Side-chain changes in a minibinder against a Deinococcus CheW-like protein

The chemical problem at this site was how to cover a largely nonpolar surface that also presented polar groups. The target, a CheW-like domain-containing protein from Deinococcus, offered tryptophans on a helix and valines, prolines and alanines along strands and loops, interspersed with glutamines, a histidine and stretches of accessible backbone. Burying nonpolar surface is generally favorable, but a polar group that loses its water usually needs a new partner.

The target sequence, which may be a single domain of the protein, was: MSDGVVLHWGVGASRFPPLLLPCPRSSLTPSLTPDRPPSVPALLCRSGQARFYLPLSQIERVYPMVHLPAARQEGPRVHLRGETLDVQDTRGWWAQPPAEPEAAQRLIVVTRPRREAWWVDEVGPVADVPDGAPHAVLDGQVLPVVWRP

The starting binder, a helical miniprotein of 70 residues, was: SLTYAELIEKIEDYAEKWFKKNGKEKEFLKQMKKFRKMAKKRGPYADAPYLGMLQLYAQQNGVNLEEHLQ

Co-folded model of the target and the binder:
């Protein structure tokens, strides 16, 4: 009997698992026909359960949380790189309950309309958002993009 | 391109219909009144906070905003 069934098709150099030859995925990629200007980078931020994008052009610097935005005082201030900045607890902007300062939190220095530090619970990756758009989509959720002139 | 105000209007209209269909319209309207009051405290930048509160509330309740805003 000849071995006419040489191999189950995946013979020769192509014996690698079929997983290395994925079928075209359904159109889960972003649309290629935008009505809008090219995208710009924005930092994903979280305050409580709220997430938002902050365009990098509005960010001067991101600091780790320091010892105390004064939870014991109204309107905490921080001293960063020789400068004293008012701290804005962004949780209130999104109707989130107040938070305790934690080491994982971040202070984002923004310059407009005035220089101040934005207290957020977490910063995530940078992603591209459409320039000027009031929102962007992440994992099936619509998130606001916070633009400052 | 949409402004914050235009986006808010689209989301409010869609969400209100969704909450009405699901028997929760009264809760939605009460919550939006609260959110508008909170957002007004932010002055000229009130639209972004309100958009954020609106979309978060709607999406946490199961509204699929992405589908509608396509």
């Amino acid at each position: 009997m000849s071995d006419g069934v040489v191999l189950h098709w995946g013979v020769g150099a192509s014996r690698f698992p079929p997983l290395l030859l994925p079928c075209p995925r359904s159109s889960l990629t972003p649309s290629l026909t935008p009505d809008r200007p090219p995208s710009v980078p924005a930092l994903l931020c979280r305050s409580g359960q709220a997430r938002f994008y902050l365009p990098l052009s509005q960010i001067e610097r991101v600091y780790p949380m320091v010892h105390l935005p004064a939870a014991r005082q109204e309107g905490p201030r921080v001293h960063l790189r020789g400068e004293t900045l008012d701290v804005q607890d962004t949780r209130g902007w999104w109707a989130q309950p107040p938070a305790e300062p934690e080491a994982a939190q971040r202070l984002i220095v923004v310059t407009r309309p005035r220089r101040e530090a934005w207290w957020v619970d977490e910063v995530g990756p940078v992603a591209d958002v459409p320039d000027g758009a009031p929102h962007a989509v992440l994992d099936g959720q619509v998130l606001p993009v916070v633009w400052r002139p | 391109s949409l402004t914050y105000a235009e986006l808010i209007e689209k989301i409010e209209d869609y969400a209100e219909k969704w909450f009405k269909k699901n028997g929760k319209e009264k809760e939605f309207l009460k919550q939006m009144k609260k959110f508008r009051k909170m957002a007004k405290k932010r002055g000229p930048y009130a639209d972004a906070p309100y958009l954020g509160m609106l979309q978060l509330y709607a999406q946490q309740n199961g509204v699929n905003l992405e589908e509608h805003l396509q």

All structures and rankings here were computer predictions of binding, with nothing measured at the bench. Each mutant was made from the parent sequence, meaning the best design up to that point, and was ranked against it.

1. Changing L to I at position 65 ranked lower than the parent sequence. L65, on the binder's fourth helix, had rested against target V142, a strand residue, and the mutant could not be placed on the target with confidence. Isoleucine is just as nonpolar but branches closer to the backbone, so the loss probably came from shape or from a poorer fit to the helix.

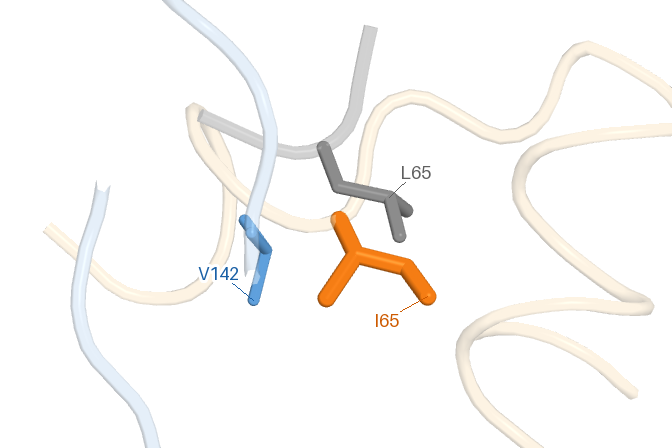
L to I at binder position 65, with the old side chain in gray, the new one in orange and target V142 in blue. In every panel, a dashed line is a polar contact in that particular model; only those that persist from model to model count as bonds in the text.

2. With L to Y at position 65, the design ranked far lower. No reliable model of the complex emerged to show how tyrosine met target V142. Its large, hydroxyl-tipped ring may have crowded a space suited to leucine, which would make it a greater mismatch in shape than isoleucine. L65 was kept.

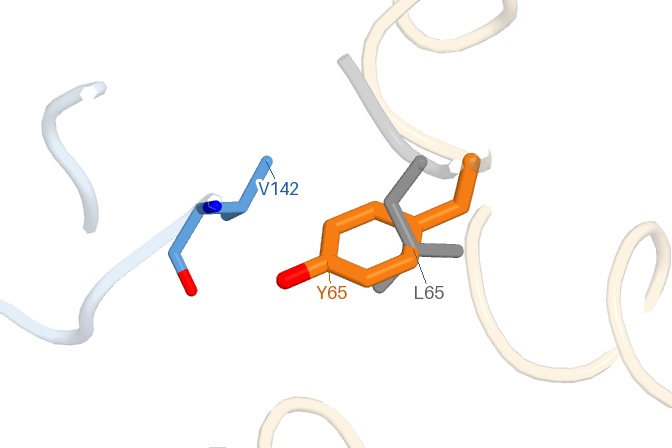
L to Y at binder position 65 beside target V142, with the mutant laid onto the parent's pose.

3. The mutant carrying M to F at position 38 ranked lower. In the parent, M38 reached from the second helix to target A95, just beyond the target's helical tryptophans. The mutant's binding geometry was uncertain, but a flexible methionine can plausibly settle against such a surface in ways that a rigid ring cannot.

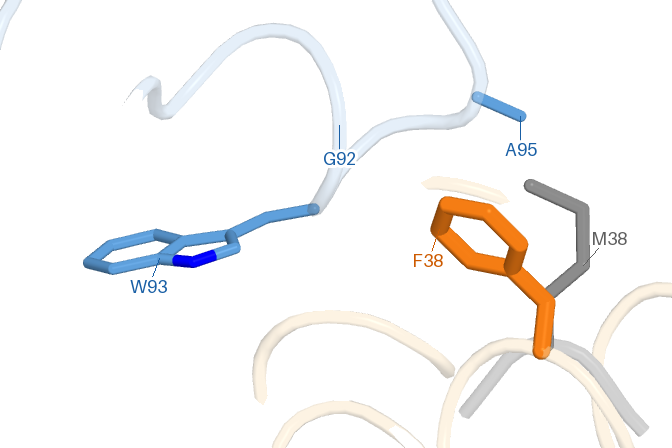
M to F at binder position 38, shown with target G92, W93 and A95.

4. A change of L to I at position 51 ranked lower. L51, on the third helix, had lain against target P134 and P144, whereas the mutant had no well-defined placement. Since the two side chains are equal in size, the proline rings or the binder's own helix probably suited leucine's branching better.

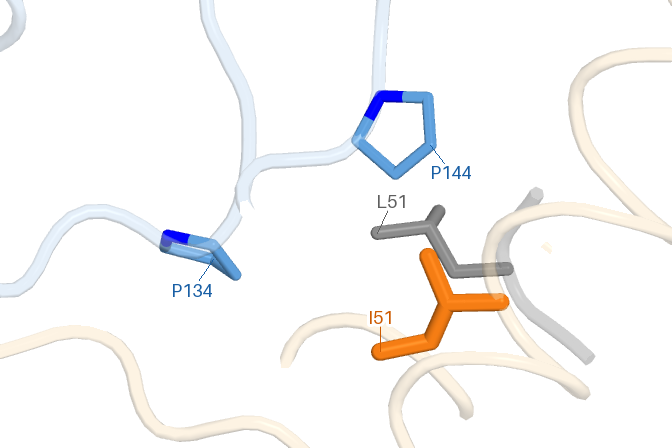
L to I at binder position 51, next to target P134 and P144.

5. Y to S at position 4 gave a mutant that ranked lower. Y4, on the first helix, had covered target P134 and formed hydrogen bonds to the backbone of target V145 and W147. The modelled complex with serine was too doubtful to interpret. Serine retains a hydroxyl, but it presumably lacked both the ring to cover the proline and the length to reach that loop.

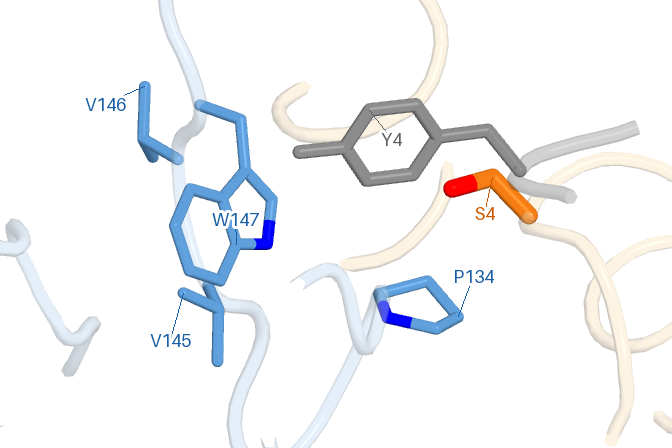
Y to S at binder position 4, with target P134, V145, V146 and W147.

6. After a change of Q to E at position 59, the design ranked far lower. Q59, on the third helix, had lain along target Q141 and V142 and hydrogen bonded to the V142 backbone, and no convincing arrangement was found for the mutant. Glutamate has nearly the same shape but cannot donate a hydrogen bond. A likely explanation is that the change removed a donor and left a negative charge facing a backbone carbonyl.

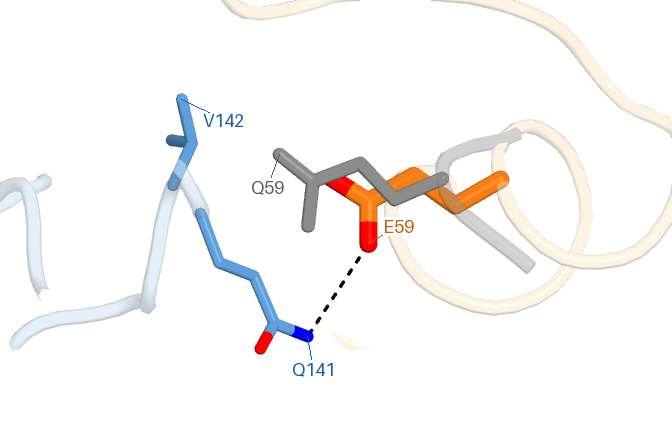
Q to E at binder position 59, alongside target Q141 and V142.

7. The mutant with Q to R at position 59 ranked lower. Its position on the target was unresolved, so nothing showed whether the bond to the backbone of target V142 survived. Arginine can donate hydrogen bonds, but it is longer than glutamine and charged. Taken with the glutamate result, this suggested a preference for a neutral amide of the appropriate reach.

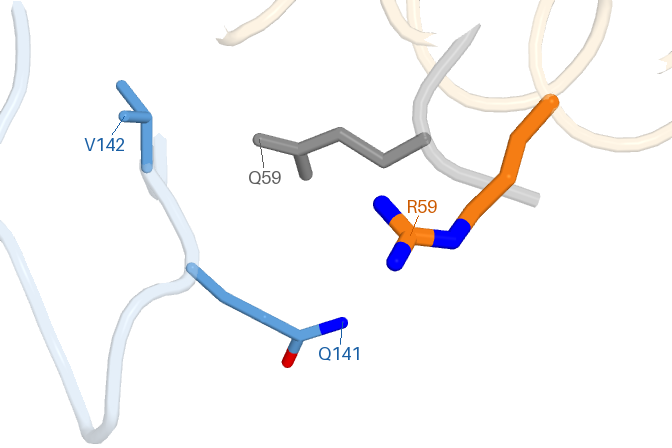
Q to R at binder position 59, alongside target Q141 and V142.

8. Changing L to H at position 56 ranked far lower. L56 had projected from the third helix onto target Q49 and A50, while the histidine mutant yielded no trustworthy complex. A flat, polar imidazole may have paid the cost of leaving water without finding a partner for its nitrogens.

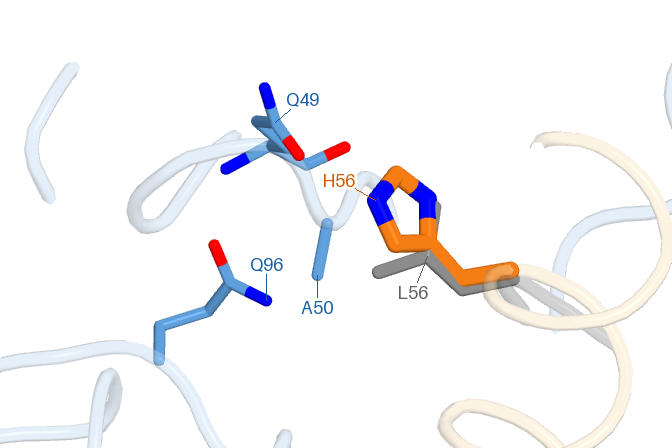
L to H at binder position 56 near target Q49, A50 and Q96, with the mutant overlaid on the parent's pose.

9. L to I at position 56 ranked lower than the parent sequence. The prediction was too uncertain to say whether contact with target Q49 and A50 persisted. The drop was smaller than with histidine, which suggested that nonpolar character met part of the requirement and that leucine's shape supplied the rest. The starting design remained the parent.

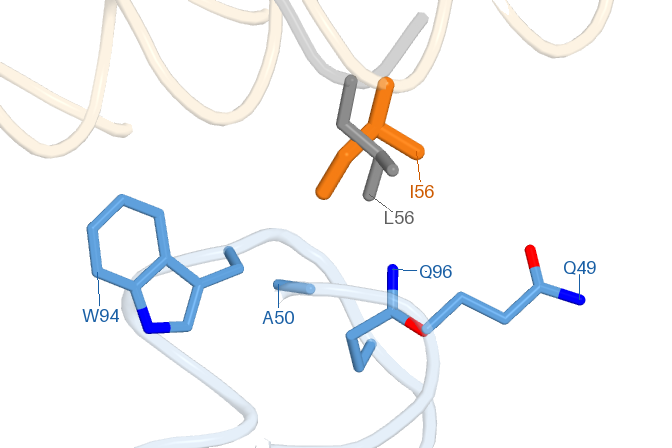
L to I at binder position 56, with target Q49, A50, W94 and Q96.

10. With F to Y at position 35, the design ranked higher, and it became the parent sequence. Both rings, borne on the second helix, touched target A95, and the added hydroxyl made no new hydrogen bond to the target. The contacts therefore did not explain the gain. One possibility is that a polar tip suited a ring partly exposed to water.

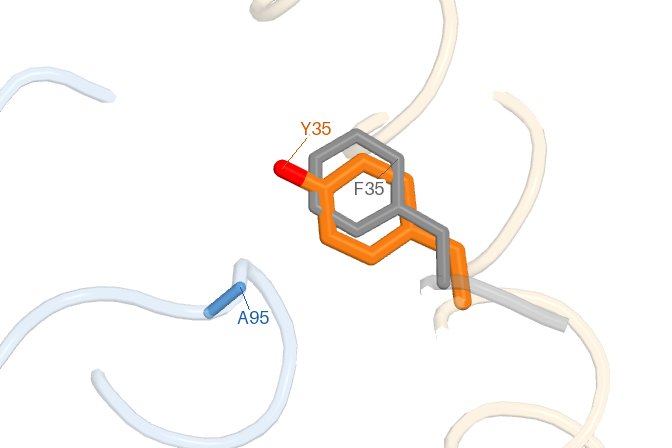
F to Y at binder position 35, beside target A95.

11. R to M at position 42, made on the parent carrying Y35, ranked far lower. R42, on the second helix, had leaned on target W93, and the mutant could not be positioned reliably. Arginine can meet an indole ring with either its charged head or its hydrocarbon stem, and this result alone did not show which feature methionine had failed to replace.

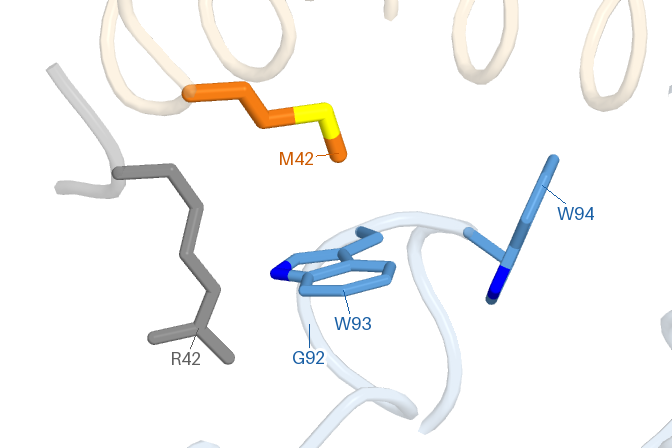
R to M at binder position 42, with target G92, W93 and W94.

12. A change of E to D at position 66 ranked far lower. E66, on the fourth helix, had contacted target V137 and G140 without forming a salt bridge, and the mutant's binding mode was unclear. Because the charge was conserved, the cause may have been aspartate's weaker tendency to form a helix, or a carboxylate held too close to the binder's backbone.

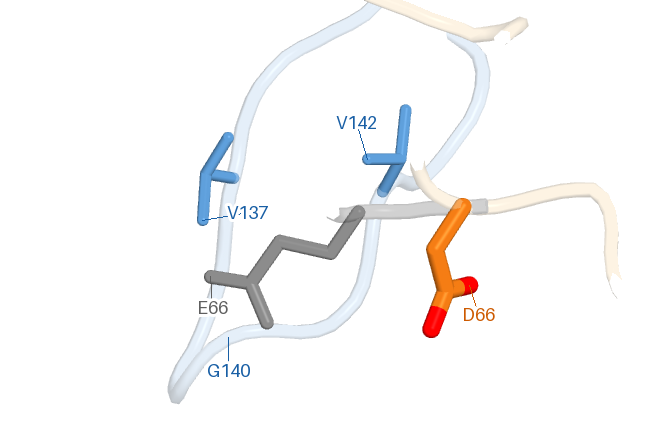
E to D at binder position 66, near target V137, G140 and V142.

13. On the Y35 parent, Q to R at position 59 ranked far lower. Glutamine in this parent had touched target Q141 and retained its hydrogen bond to the backbone of target V142. Arginine again left the complex poorly defined, so the gain on the second helix apparently did nothing to relax the requirement at this strand.

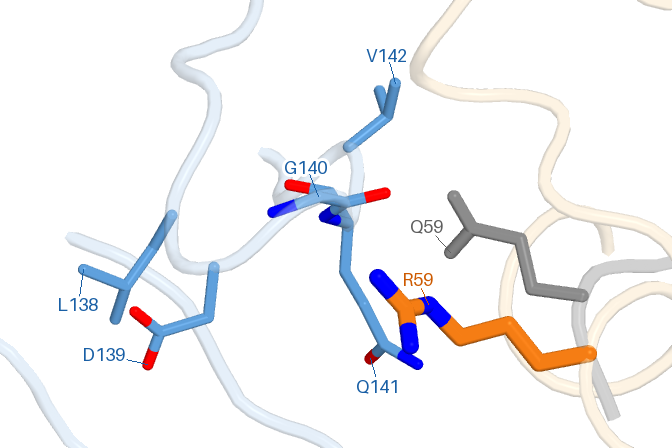
Q to R at binder position 59, laid onto the parent's pose, with target L138, D139, G140, Q141 and V142.

14. The mutant carrying L to E at position 7 ranked far higher. L7, on the first helix, had sat against target P134 and H135. Glutamate preserved those contacts and added a hydrogen bond to H135. Its methylene groups could stand in for some of leucine's nonpolar surface while its carboxylate gave the imidazole a partner, which probably accounted for the stronger predicted binding. E7 joined Y35 in the parent sequence.

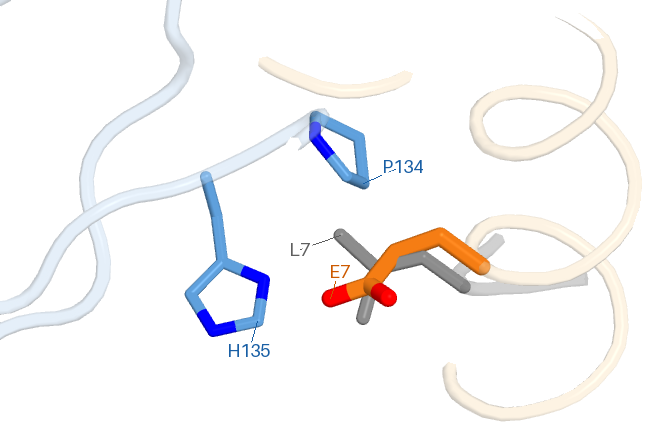
L to E at binder position 7, next to target P134 and H135.

15. E to V at position 66 ranked about level with the parent sequence and was not carried forward. Valine still touched target V137 and G140 and also reached Q141. Elsewhere, binder Y4, I8 and L51 picked up contacts with target A133, P134 and H135, respectively. Against that, the hydrogen bonds from binder Y4 to the target W147 backbone and from binder E7 to target H135 disappeared, and binder Y35 drew away from target A95. These gains and losses may have cancelled out.

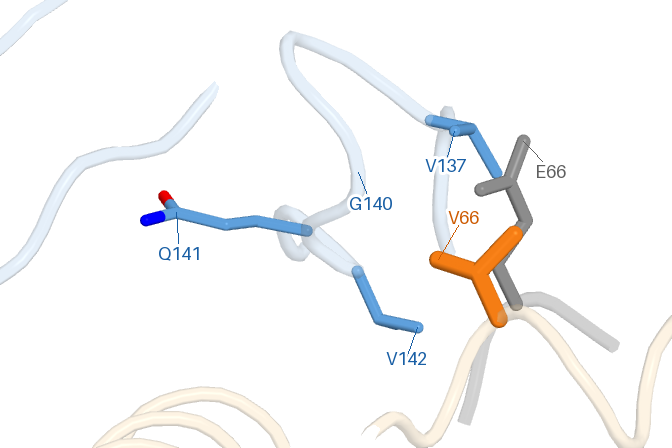
E to V at binder position 66, with target V137, G140, Q141 and V142.

16. Made on the parent carrying E7 and Y35, Q to R at position 59 ranked far lower. Q59 had been in contact with target Q141 and V142 and bonded to the V142 backbone, and the arginine mutant had no dependable placement. The same change had now lost on three different parents, which pointed to a local mismatch of length or charge.

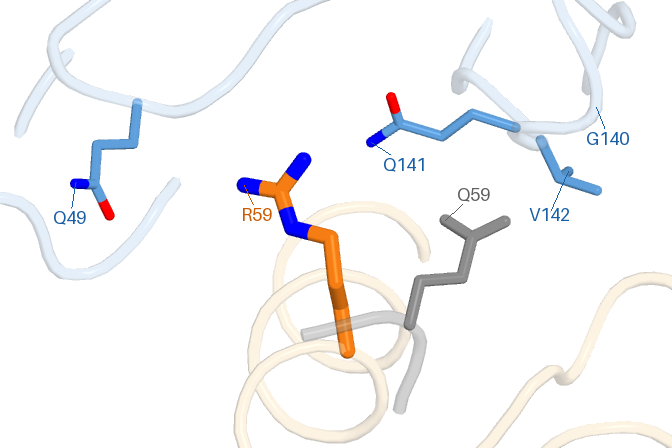
Q to R at binder position 59, shown with target Q49, G140, Q141 and V142.

17. Changing P to S at position 49 ranked far higher, and S49 entered the parent sequence. P49, early in the third helix, had only grazed target W93 and W94, whereas serine formed a hydrogen bond to the W93 backbone. The binder's preceding loop also engaged more fully, with P44 meeting target P149 and Y45 meeting target W93 and V146. Proline has no hydrogen bond donor and restricts the main chain, so serine probably helped both through its own bond and by letting that loop settle.

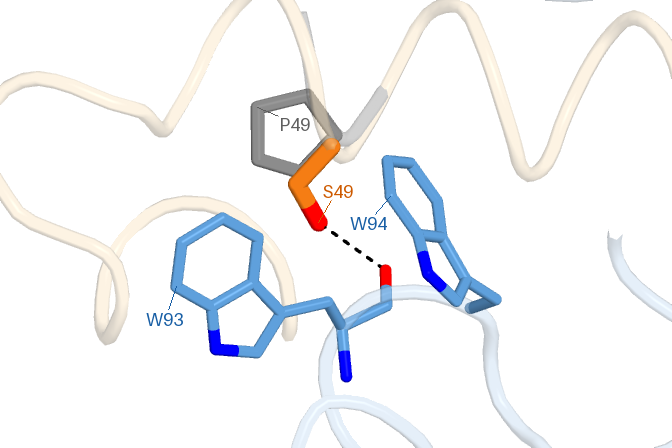
P to S at binder position 49, beside target W93 and W94.

18. R to L at position 42 left the ranking essentially unchanged, and R42 was retained. Leucine lay against target W93 as arginine had, so a positive charge appeared unnecessary in this parent. The contacts did not explain why methionine had fared so much worse. Side-chain shape may have mattered, or E7 and S49, both absent from the methionine mutant, may have made the interface more tolerant.

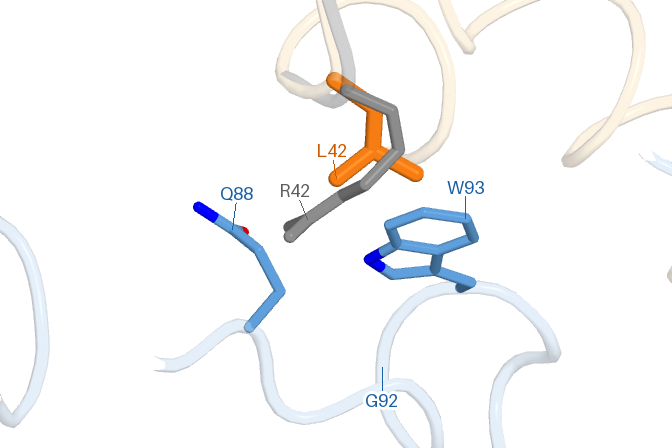
R to L at binder position 42, with target Q88, G92 and W93.

19. The mutant with E to A at position 66 ranked about the same, and the parent sequence stood. Alanine stayed in touch with target G140 but no longer reached V137. With both alanine and valine tolerated, neither glutamate's charge nor its length seemed essential. The aspartate result therefore more likely reflected a liability of that residue, or the greater fragility of the earlier parent on which it was tested.

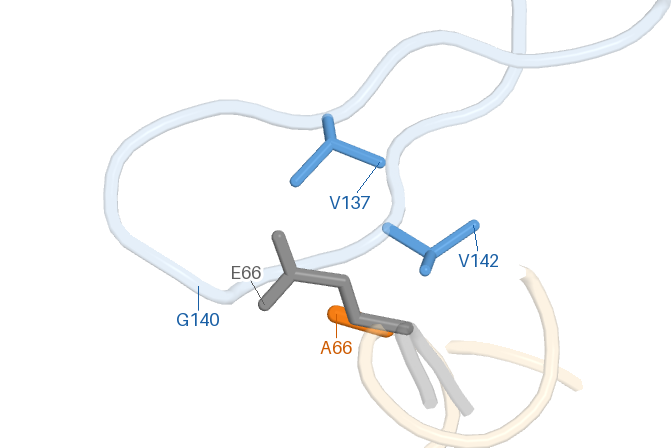
E to A at binder position 66, near target V137, G140 and V142.

The best design overall was the mutant from paragraph 17: SLTYAEEIEKIEDYAEKWFKKNGKEKEFLKQMKKYRKMAKKRGPYADASYLGMLQLYAQQNGVNLEEHLQ

It combined F to Y at position 35, L to E at position 7 and P to S at position 49. It ranked far higher than the starting binder, and its interface was predicted with confidence.

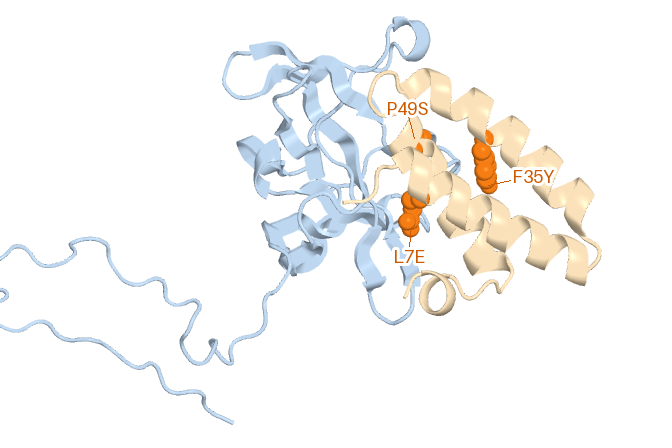
The whole final complex, with the target in pale blue, the binder in pale orange and the side chains that differ from the start as orange spheres.

Taken together, the predictions favored a binder that combined closely fitted nonpolar contacts with hydrogen bonds, many of them to the target's backbone. The preferred polar groups were a tyrosine at position 4 to span target P134 and the backbone of V145 and W147, a glutamate at 7 to pair with target H135, a serine at 49 for the backbone of target W93, and a neutral glutamine at 59 for the backbone of target V142. For packing, they favored leucine at 51, 56 and 65, facing target P134, the Q49 and A50 pair, and V142, respectively. Over target A95 they preferred a flexible methionine at 38 and a tyrosine at 35. Binder Y45 spread across target W93, P113, W118, V146 and P149, and binder Q60 hydrogen bonded to target Q49, but neither was varied, so their importance rested on the modelled structure alone.

Positions 42 and 66 allowed some freedom in the later parents, with leucine matching arginine at 42 and valine or alanine matching glutamate at 66, although methionine at 42 and aspartate at 66 had ranked far lower on an earlier parent. The predictions argued against isoleucine at 51, 56 or 65, against the rings tried at 38, 56 and 65, against shortening Y4 to serine, against proline at 49, and against a charge of either sign at 59.